# Shaping an antibody against a hexapeptide transferase

Our target is Transferase hexapeptide (Six repeat-containing protein), from Sphingomonadales.

Target sequence: MRQRLAEAVQRLRWYRFHLSGYDIHPSCELERGLNLDRYHPQGIHVGAHTILTSRVTILSHKLIPRRSLGRYDGEKVHTYIGEWCVIGIGAVVMGGVRIGDQCVIGSGAVVTKDVPSRSIVAGNPARIVRENIEMEGIRL

Starting Fv, with the heavy chain (HC) and light chain (LC) each numbered sequentially: VH: EVQLVQSGAEVKKPGSSVKVSCKASGYTFEDQLIHWVRQAPGQGLEWIGEIFAGLGLTKYNQKFKDRATLTVDKSTSTAYMELSSLRSEDTAVYYCARLGLSYGPRGLDVWGQGTLVTVSS VL: DIQMTQSPSSVSASVGDRVTITCKASQSIEDNLAWYQQKPGKSPKLLIYKGGNLQSGVPSRFSDSGSGTDFTLTISSLQPEDFATYFCQQYYDVTFTFGGGTKVEIK

The predicted pose of the binder on its target:
Amino acid sequence: MRQRLAEAVQRLRWYRFHLSGYDIHPSCELERGLNLDRYHPQGIHVGAHTILTSRVTILSHKLIPRRSLGRYDGEKVHTYIGEWCVIGIGAVVMGGVRIGDQCVIGSGAVVTKDVPSRSIVAGNPARIVRENIEMEGIRL
Amino acid sequence: EVQLVQSGAEVKKPGSSVKVSCKASGYTFEDQLIHWVRQAPGQGLEWIGEIFAGLGLTKYNQKFKDRATLTVDKSTSTAYMELSSLRSEDTAVYYCARLGLSYGPRGLDVWGQGTLVTVSS
Amino acid sequence: DIQMTQSPSSVSASVGDRVTITCKASQSIEDNLAWYQQKPGKSPKLLIYKGGNLQSGVPSRFSDSGSGTDFTLTISSLQPEDFATYFCQQYYDVTFTFGGGTKVEIK
Repeated sequence: MRQRLAEAVQRLRWYRFHLSGYDIHPSCELERGLNLDRYHPQGIHVGAHTILTSRVTILSHKLIPRRSLGRYDGEKVHTYIGEWCVIGIGAVVMGGVRIGDQCVIGSGAVVTKDVPSRSIVAGNPARIVRENIEMEGIRL
Repeated sequence: EVQLVQSGAEVKKPGSSVKVSCKASGYTFEDQLIHWVRQAPGQGLEWIGEIFAGLGLTKYNQKFKDRATLTVDKSTSTAYMELSSLRSEDTAVYYCARLGLSYGPRGLDVWGQGTLVTVSS
Repeated sequence: DIQMTQSPSSVSASVGDRVTITCKASQSIEDNLAWYQQKPGKSPKLLIYKGGNLQSGVPSRFSDSGSGTDFTLTISSLQPEDFATYFCQQYYDVTFTFGGGTKVEIK
């Protein structure tokens, strides 16, 4: 019974993001406290079976100062997270980054560059700590 | 293979209601967004609304909000569209279709065969 | 709602002709546009989605161009099976809208 309520809450959380324009596959697990870029929701793309754990931040724009013009410009970019990824608690994915399939992003990592498929990255800035992983039976 | 199979043609009198079914197979029904679109004879496509099969949550084209009702039956993997207070201008082919999602938004990538609803004046 | 204005409403063409169809959105939809083909008595068929991606099984003679508000579907060399009605559709937001359609007929 509590398992069914938890699943319904998760599906409702997903649907509310869907209505706001985020491109997240409905099979994704979405934990609480996600900070998804509200300026450009259409720029966030998350593939099937990916887990966004608590307090993950994903950005989809860049701020461009134009000092000579006295203003800041916003550049809308597209950020991609592939299928079967695990994005660790409190990780930050910077705007315009492409994370491949079957990746693990360590808790608190700050991803500033693309991550090839089947990689584990960690740290700030995130660096590859393992390659050629398989999301089959691996202990995370 | 995803398939959407719709109920058969209907002839209705003005003022009545019609309920069209759309049975899904070949995929996880509860993850799907089912859309309903209609097409009057010789005319273009008109979006009616969307239903999230997992929770039965809906979004409607404002034009249809007061007359259209979208529902699902998860036990039979079937979506339904009911249109009430029918008028002759509601004569159309009604389609169900699924929204493709994955690595960027996609359009409606799987369509039912269509259900002709004729409202005789 | 985002309105989609499609032109022309019809085109008369011969096999081998290059055919172009335009679609204009009332506001930017970035590249979130789909093109559909519909033959008489049949359901629409997705041809192209987001930024010129061909759906599986769609011949390479179909292409699109544009972003933001102005989009073009091109059939580079019209074939007999391409005589159909074509629709554009935006899916930038969840309140989908379609263009009015373009009927491609035998000249």

Every structure and binding outcome here is computed rather than measured.

## Around the target's R11 and D101

Our first trial combines HC F to I at position 52, HC Y to R at position 103 and LC K to Y at position 50. With these in place, the binder is predicted to fall far behind the template, our best design so far. HC I52 keeps the target's W14 and Y15 but lets go of R11, as do HC E30 and HC D31 in part. HC R103 trades packing for a salt bridge to target D101, and LC Y50 gains contacts. The thinner grip on R11 may outweigh those gains.

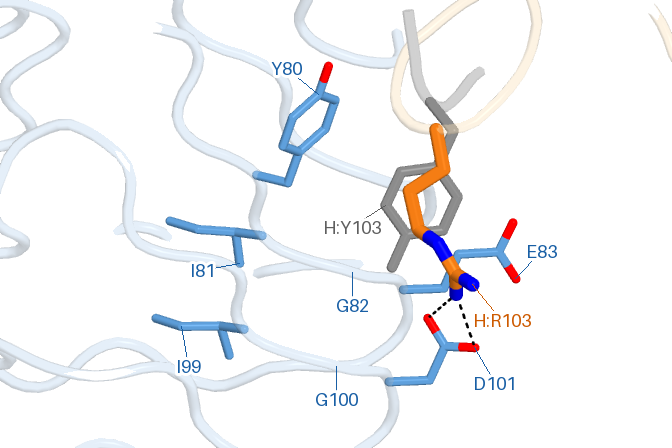
HC Y to R at position 103, with the old side chain gray, the new one orange, and target residues including Y80, G82 and D101 blue. Here and below, any dashes link polar atoms that lie close in one sampled model; the text goes by what most predictions agree on, which may be fewer bonds.

Next, HC Y to N at position 103: the binder is predicted to hold the target about as well as the template. The tyrosine lies against target Y80 and G82 and hydrogen bonds to D101, while asparagine bonds to the backbone of I81. The ring seems replaceable, but we keep the template.

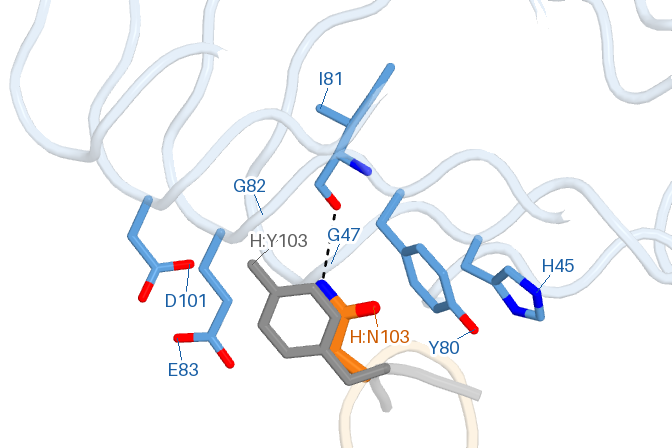
HC Y to N at position 103, near target Y80, I81 and D101.

Relative to the template, HC G to W at position 54 is expected to bind better. Glycine only grazes target R11, whereas tryptophan covers E7, A8 and R11 along the helix. Filling this spot apparently repays the loss of HC E30's backbone hydrogen bond and HC D31's salt bridge to R11. We carry the change forward.

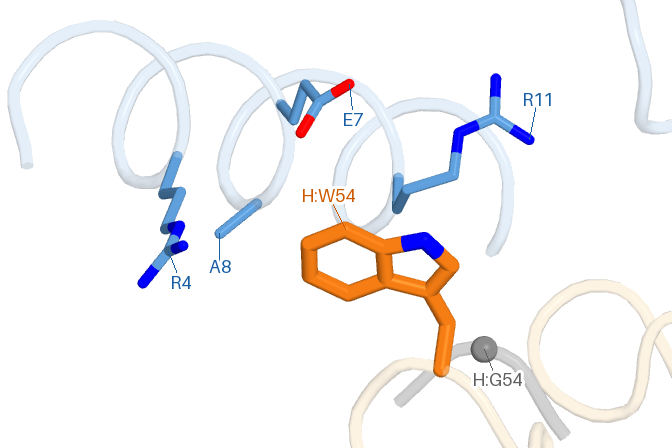
HC G to W at position 54, beside target E7, A8 and R11.

## Along the target helix and its surroundings

Now we change HC T to Y at position 58, and the predicted outcome for binding is essentially no change. Both side chains merely brush target Y15, so the added ring seems to find little to hold. The threonine stays.

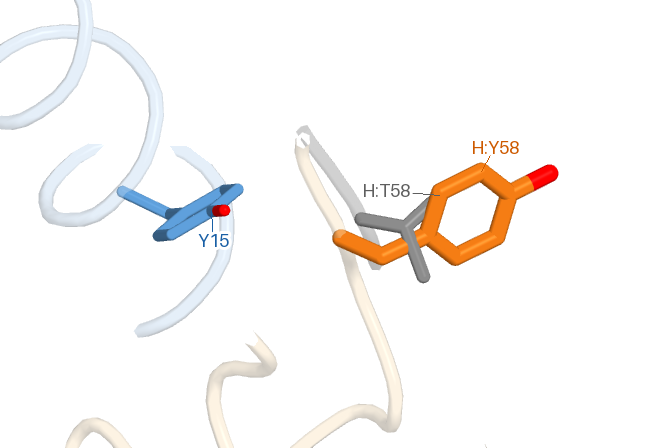
HC T to Y at position 58, with target Y15.

Here we evaluate HC F to K at position 52 with HC R to Y at position 106, and the result is a far looser binder in prediction. The variant cannot be placed reliably, so we have no new contacts to read. In the template, HC F52 nestles among target R11, W14 and Y15, while HC R106 hardly reaches Y22 and D23. Replacing a packed ring with a positive charge beside an arginine is a plausible cause, though it is not tested alone.

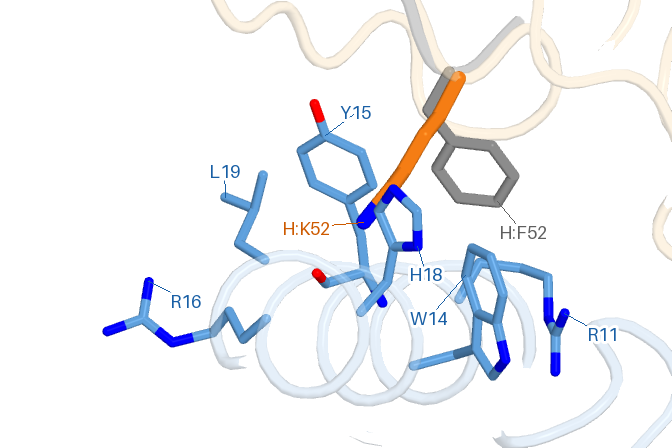
HC F to K at position 52, laid onto the template's pose near target R11, W14 and Y15.

Computed for HC W to E at position 54 with LC V to L at position 94: weaker binding. The glutamate forms a salt bridge to target R11 but gives up E7 and A8. LC L94 keeps target L19 and adds H18. Either change could be responsible, and a new charge pair is evidently no guarantee of progress.

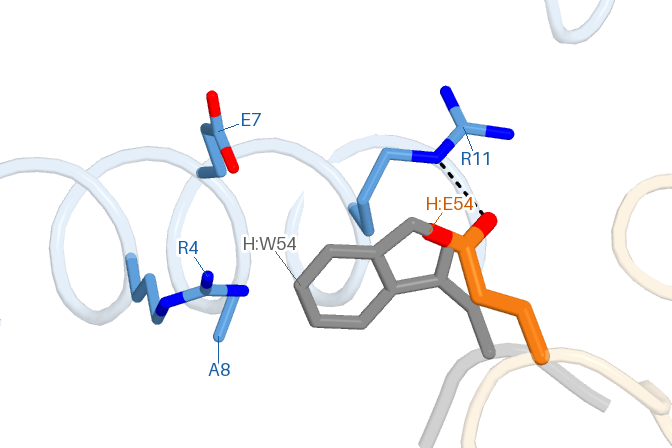
HC W to E at position 54, facing target E7, A8 and R11.

With HC W to Y at position 54 and LC E to L at position 30 in place, the modelled binder underperforms the template by a wide margin. Tyrosine covers the same helix residues as tryptophan. LC L30 still rests on target H40, but cannot make the glutamate's hydrogen bonds to H40 and H78. That points toward the LC change without proving it.

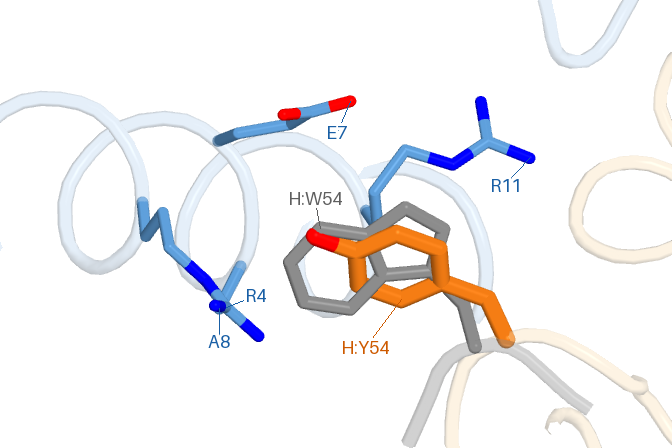
HC W to Y at position 54, alongside target E7, A8 and R11.

As for HC L to I at position 57, the binder is predicted to hold the target more loosely. Both isomers lean on target Y15, so the local contacts do not explain it. Branching nearer the backbone may shift the fit: elsewhere, LC K50 loses a salt bridge to target D23, although HC Y103 gains packing.

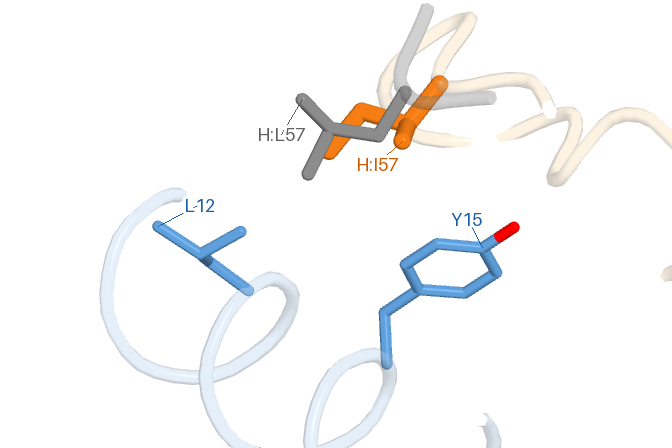
HC L to I at position 57, near target L12 and Y15.

Relative to the template, HC L to M at position 55 with LC Y to L at position 92 is expected to bind far worse. HC L55 spans target A8, R11 and L12, and methionine retains only L12. LC L92 preserves the packing and backbone hydrogen bond with target Q42, but other LC links to target D23, H45 and H78 disappear. The cost may come from either chain, or both.

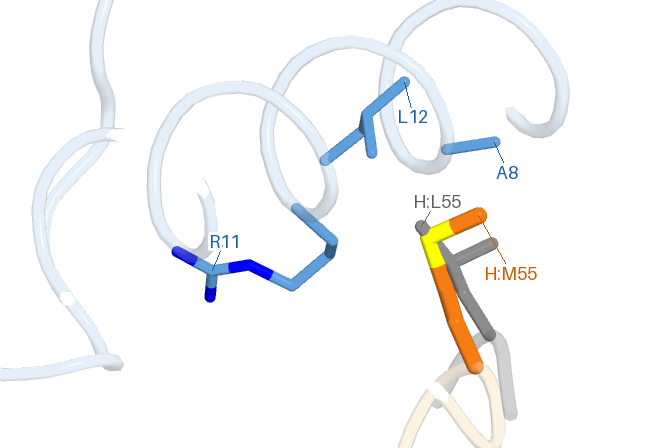
HC L to M at position 55, with target A8, R11 and L12.

We now make three HC changes: K to W at position 59, Y to S at position 103 and G to H at position 104. The predicted outcome is a steep decline in binding, with no trustworthy arrangement of the complex. In the template, HC K59 lies on target L19, HC Y103 meets target G47, I81 and E83, and HC G104 has no lasting contact. Added bulk or lost loop flexibility could matter, but we cannot separate them.

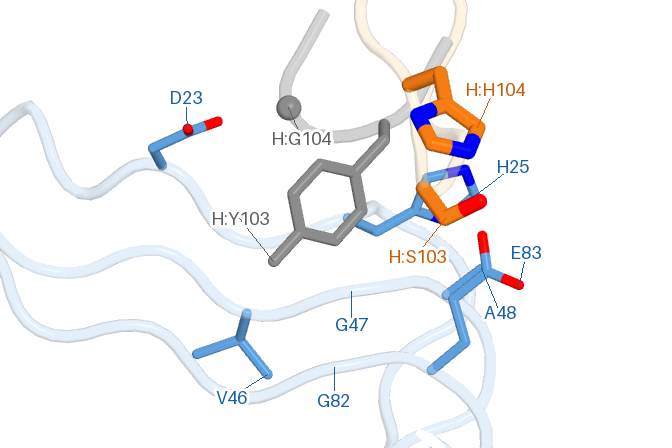
HC Y to S at position 103 and G to H at position 104, laid onto the template's pose near target D23, G47 and E83.

This time we evaluate HC W to A at position 54, and the binder is modelled as about as tight as the template. Alanine loses target E7 and A8 but still touches R11, and HC D31 regains its salt bridge there. So the earlier gain over glycine may not require a large ring. A methyl group, a less flexible backbone and the recovered charge pair may do as well. The template keeps tryptophan.

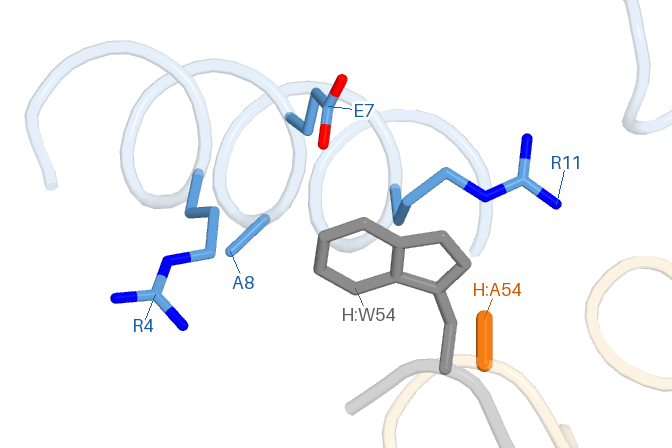
HC W to A at position 54, opposite target E7, A8 and R11.

## The W14, Y15 and H18 patch and the HC third loop

Computed for HC F to Y at position 52 with LC F to L at position 96: tighter binding. HC Y52 keeps the ring against target R11, W14 and Y15 and adds a hydrogen bond to R11, while HC D31's salt bridge returns. Neither residue at LC position 96 makes sustained contact with the target. The new hydroxyl is the natural explanation, although an indirect LC effect remains possible. Both changes enter the template.

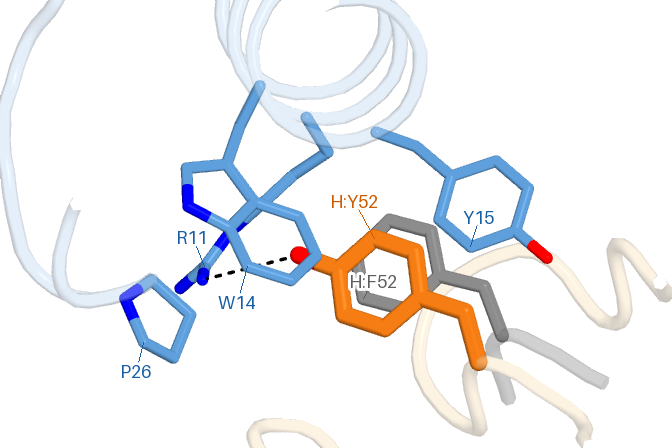
HC F to Y at position 52, among target R11, W14 and Y15.

With HC Y to R at position 103, LC G to A at position 51 and LC T to S at position 95 in place, the binder is predicted to roughly match the template. Arginine exchanges packing on target G47 and G82 for contact with E83 and a salt bridge to D101. The LC positions stay out of steady contact. It looks like an even trade, and we keep the template.

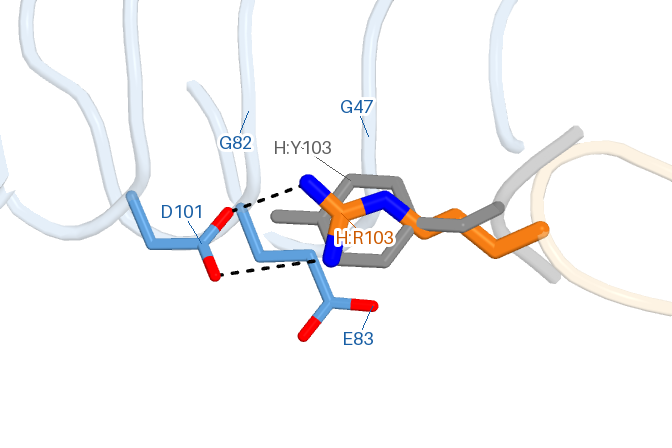
HC Y to R at position 103, near target G47, G82, E83 and D101.

Turning to HC E to F at position 50, the binder is expected to hold the target far more loosely, and no dependable binding position emerges. The glutamate hydrogen bonds to target Y15 and H18 and sits against H18. Phenylalanine cannot accept those bonds and needs more room, so this site likely favors a polar partner.

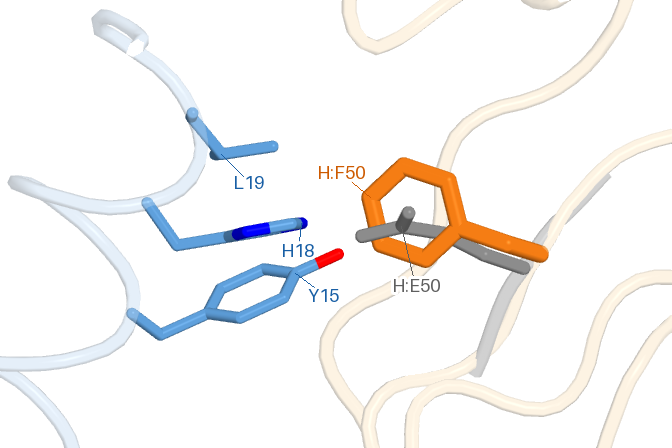
HC E to F at position 50, laid onto the template's pose beside target Y15, H18 and L19.

Relative to the template, HC E to S at position 50 with HC W to M at position 54 is predicted to bind worse. Serine loses target Y15 and H18, presumably because it is too short, and methionine keeps only R11. LC Y92 also loses its backbone bond to target Q42. Since alanine is tolerated at HC position 54 in an earlier template, the missing glutamate is the stronger suspect.

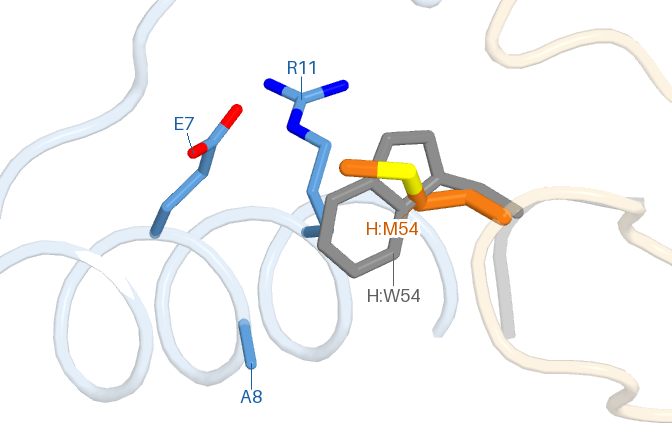
HC W to M at position 54, next to target E7, A8 and R11.

We change three HC residues together: A to P at position 53, L to V at position 101 and Y to R at position 103. The computed outcome for binding is an improvement. HC P53, like the alanine, has no stable target contact, but may stiffen its loop. HC V101 stays on target P26 while losing a backbone hydrogen bond to H25. HC R103 leaves target G47 and G82 to pair with D101. That salt bridge also appears in trials that bring no gain, so we cannot credit it alone. All three changes are kept.

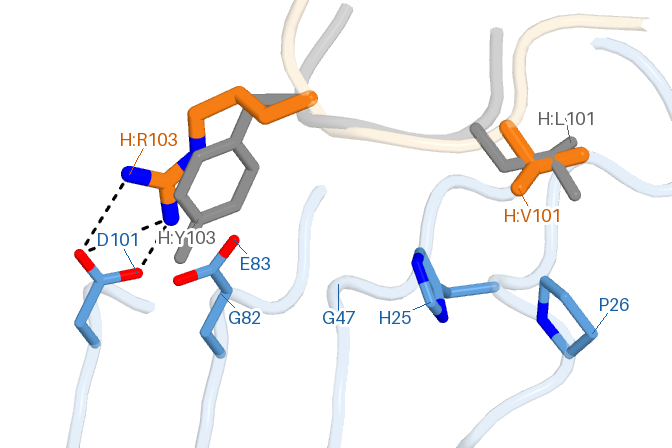
HC Y to R at position 103 and L to V at position 101, with target H25, P26, E83 and D101.

Now we evaluate HC L to Y at position 33, and the binder is predicted to be far looser than the template. Leucine fits against target W14, Y15 and H18. The tyrosine variant settles into no convincing complex, perhaps because its longer, rigid side chain crowds those rings.

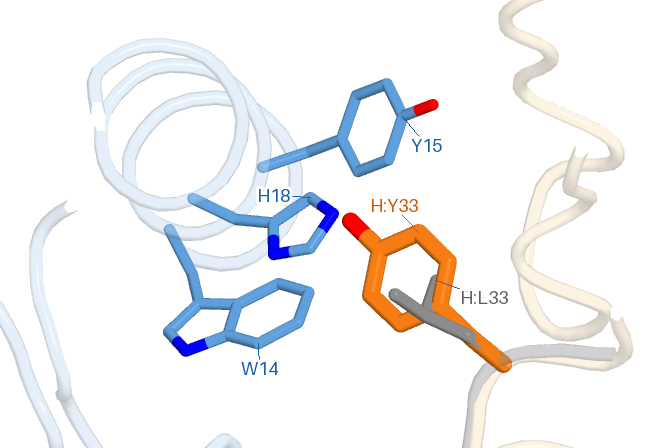
HC L to Y at position 33, laid onto the template's pose against target W14, Y15 and H18.

## The whole interface

Our best design carries HC Y52, P53, W54, V101 and R103 together with LC L96, and is predicted to bind far better than the start, with a confidently modelled interface.

Final sequence: VH: EVQLVQSGAEVKKPGSSVKVSCKASGYTFEDQLIHWVRQAPGQGLEWIGEIYPWLGLTKYNQKFKDRATLTVDKSTSTAYMELSSLRSEDTAVYYCARLGVSRGPRGLDVWGQGTLVTVSS VL: DIQMTQSPSSVSASVGDRVTITCKASQSIEDNLAWYQQKPGKSPKLLIYKGGNLQSGVPSRFSDSGSGTDFTLTISSLQPEDFATYFCQQYYDVTLTFGGGTKVEIK

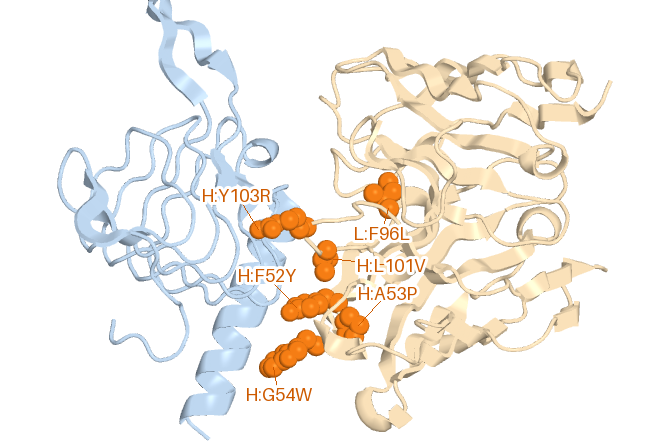
The final complex, with the target pale blue, the binder pale orange and side chains that differ from the start as orange spheres.

So what does this target want? The predictions favor a close fit along its helix from E7 to L19. That means leucine at HC position 33 against the target's rings, glutamate at HC position 50 to hydrogen bond with Y15 and H18, and an aromatic ring at HC position 52, probably best a tyrosine that also bonds to R11. At HC position 54, tryptophan beats glycine and alanine does about as well. Leucines at HC positions 55 and 57 continue the packing.

Beyond the helix, the favored design keeps LC E30 bonded to target H40 and H78, LC Y92 on target Q42 and HC V101 on target P26. HC position 103 is more permissive, with arginine toward target D101 one workable choice.

The predictions argue against aromatic bulk at HC positions 33 and 50, and against isoleucine at HC position 57. Less certainly, because these changes come in combinations, they discourage removing the ring at HC position 52, shortening HC E50, replacing HC L55 with methionine or making LC E30 hydrophobic.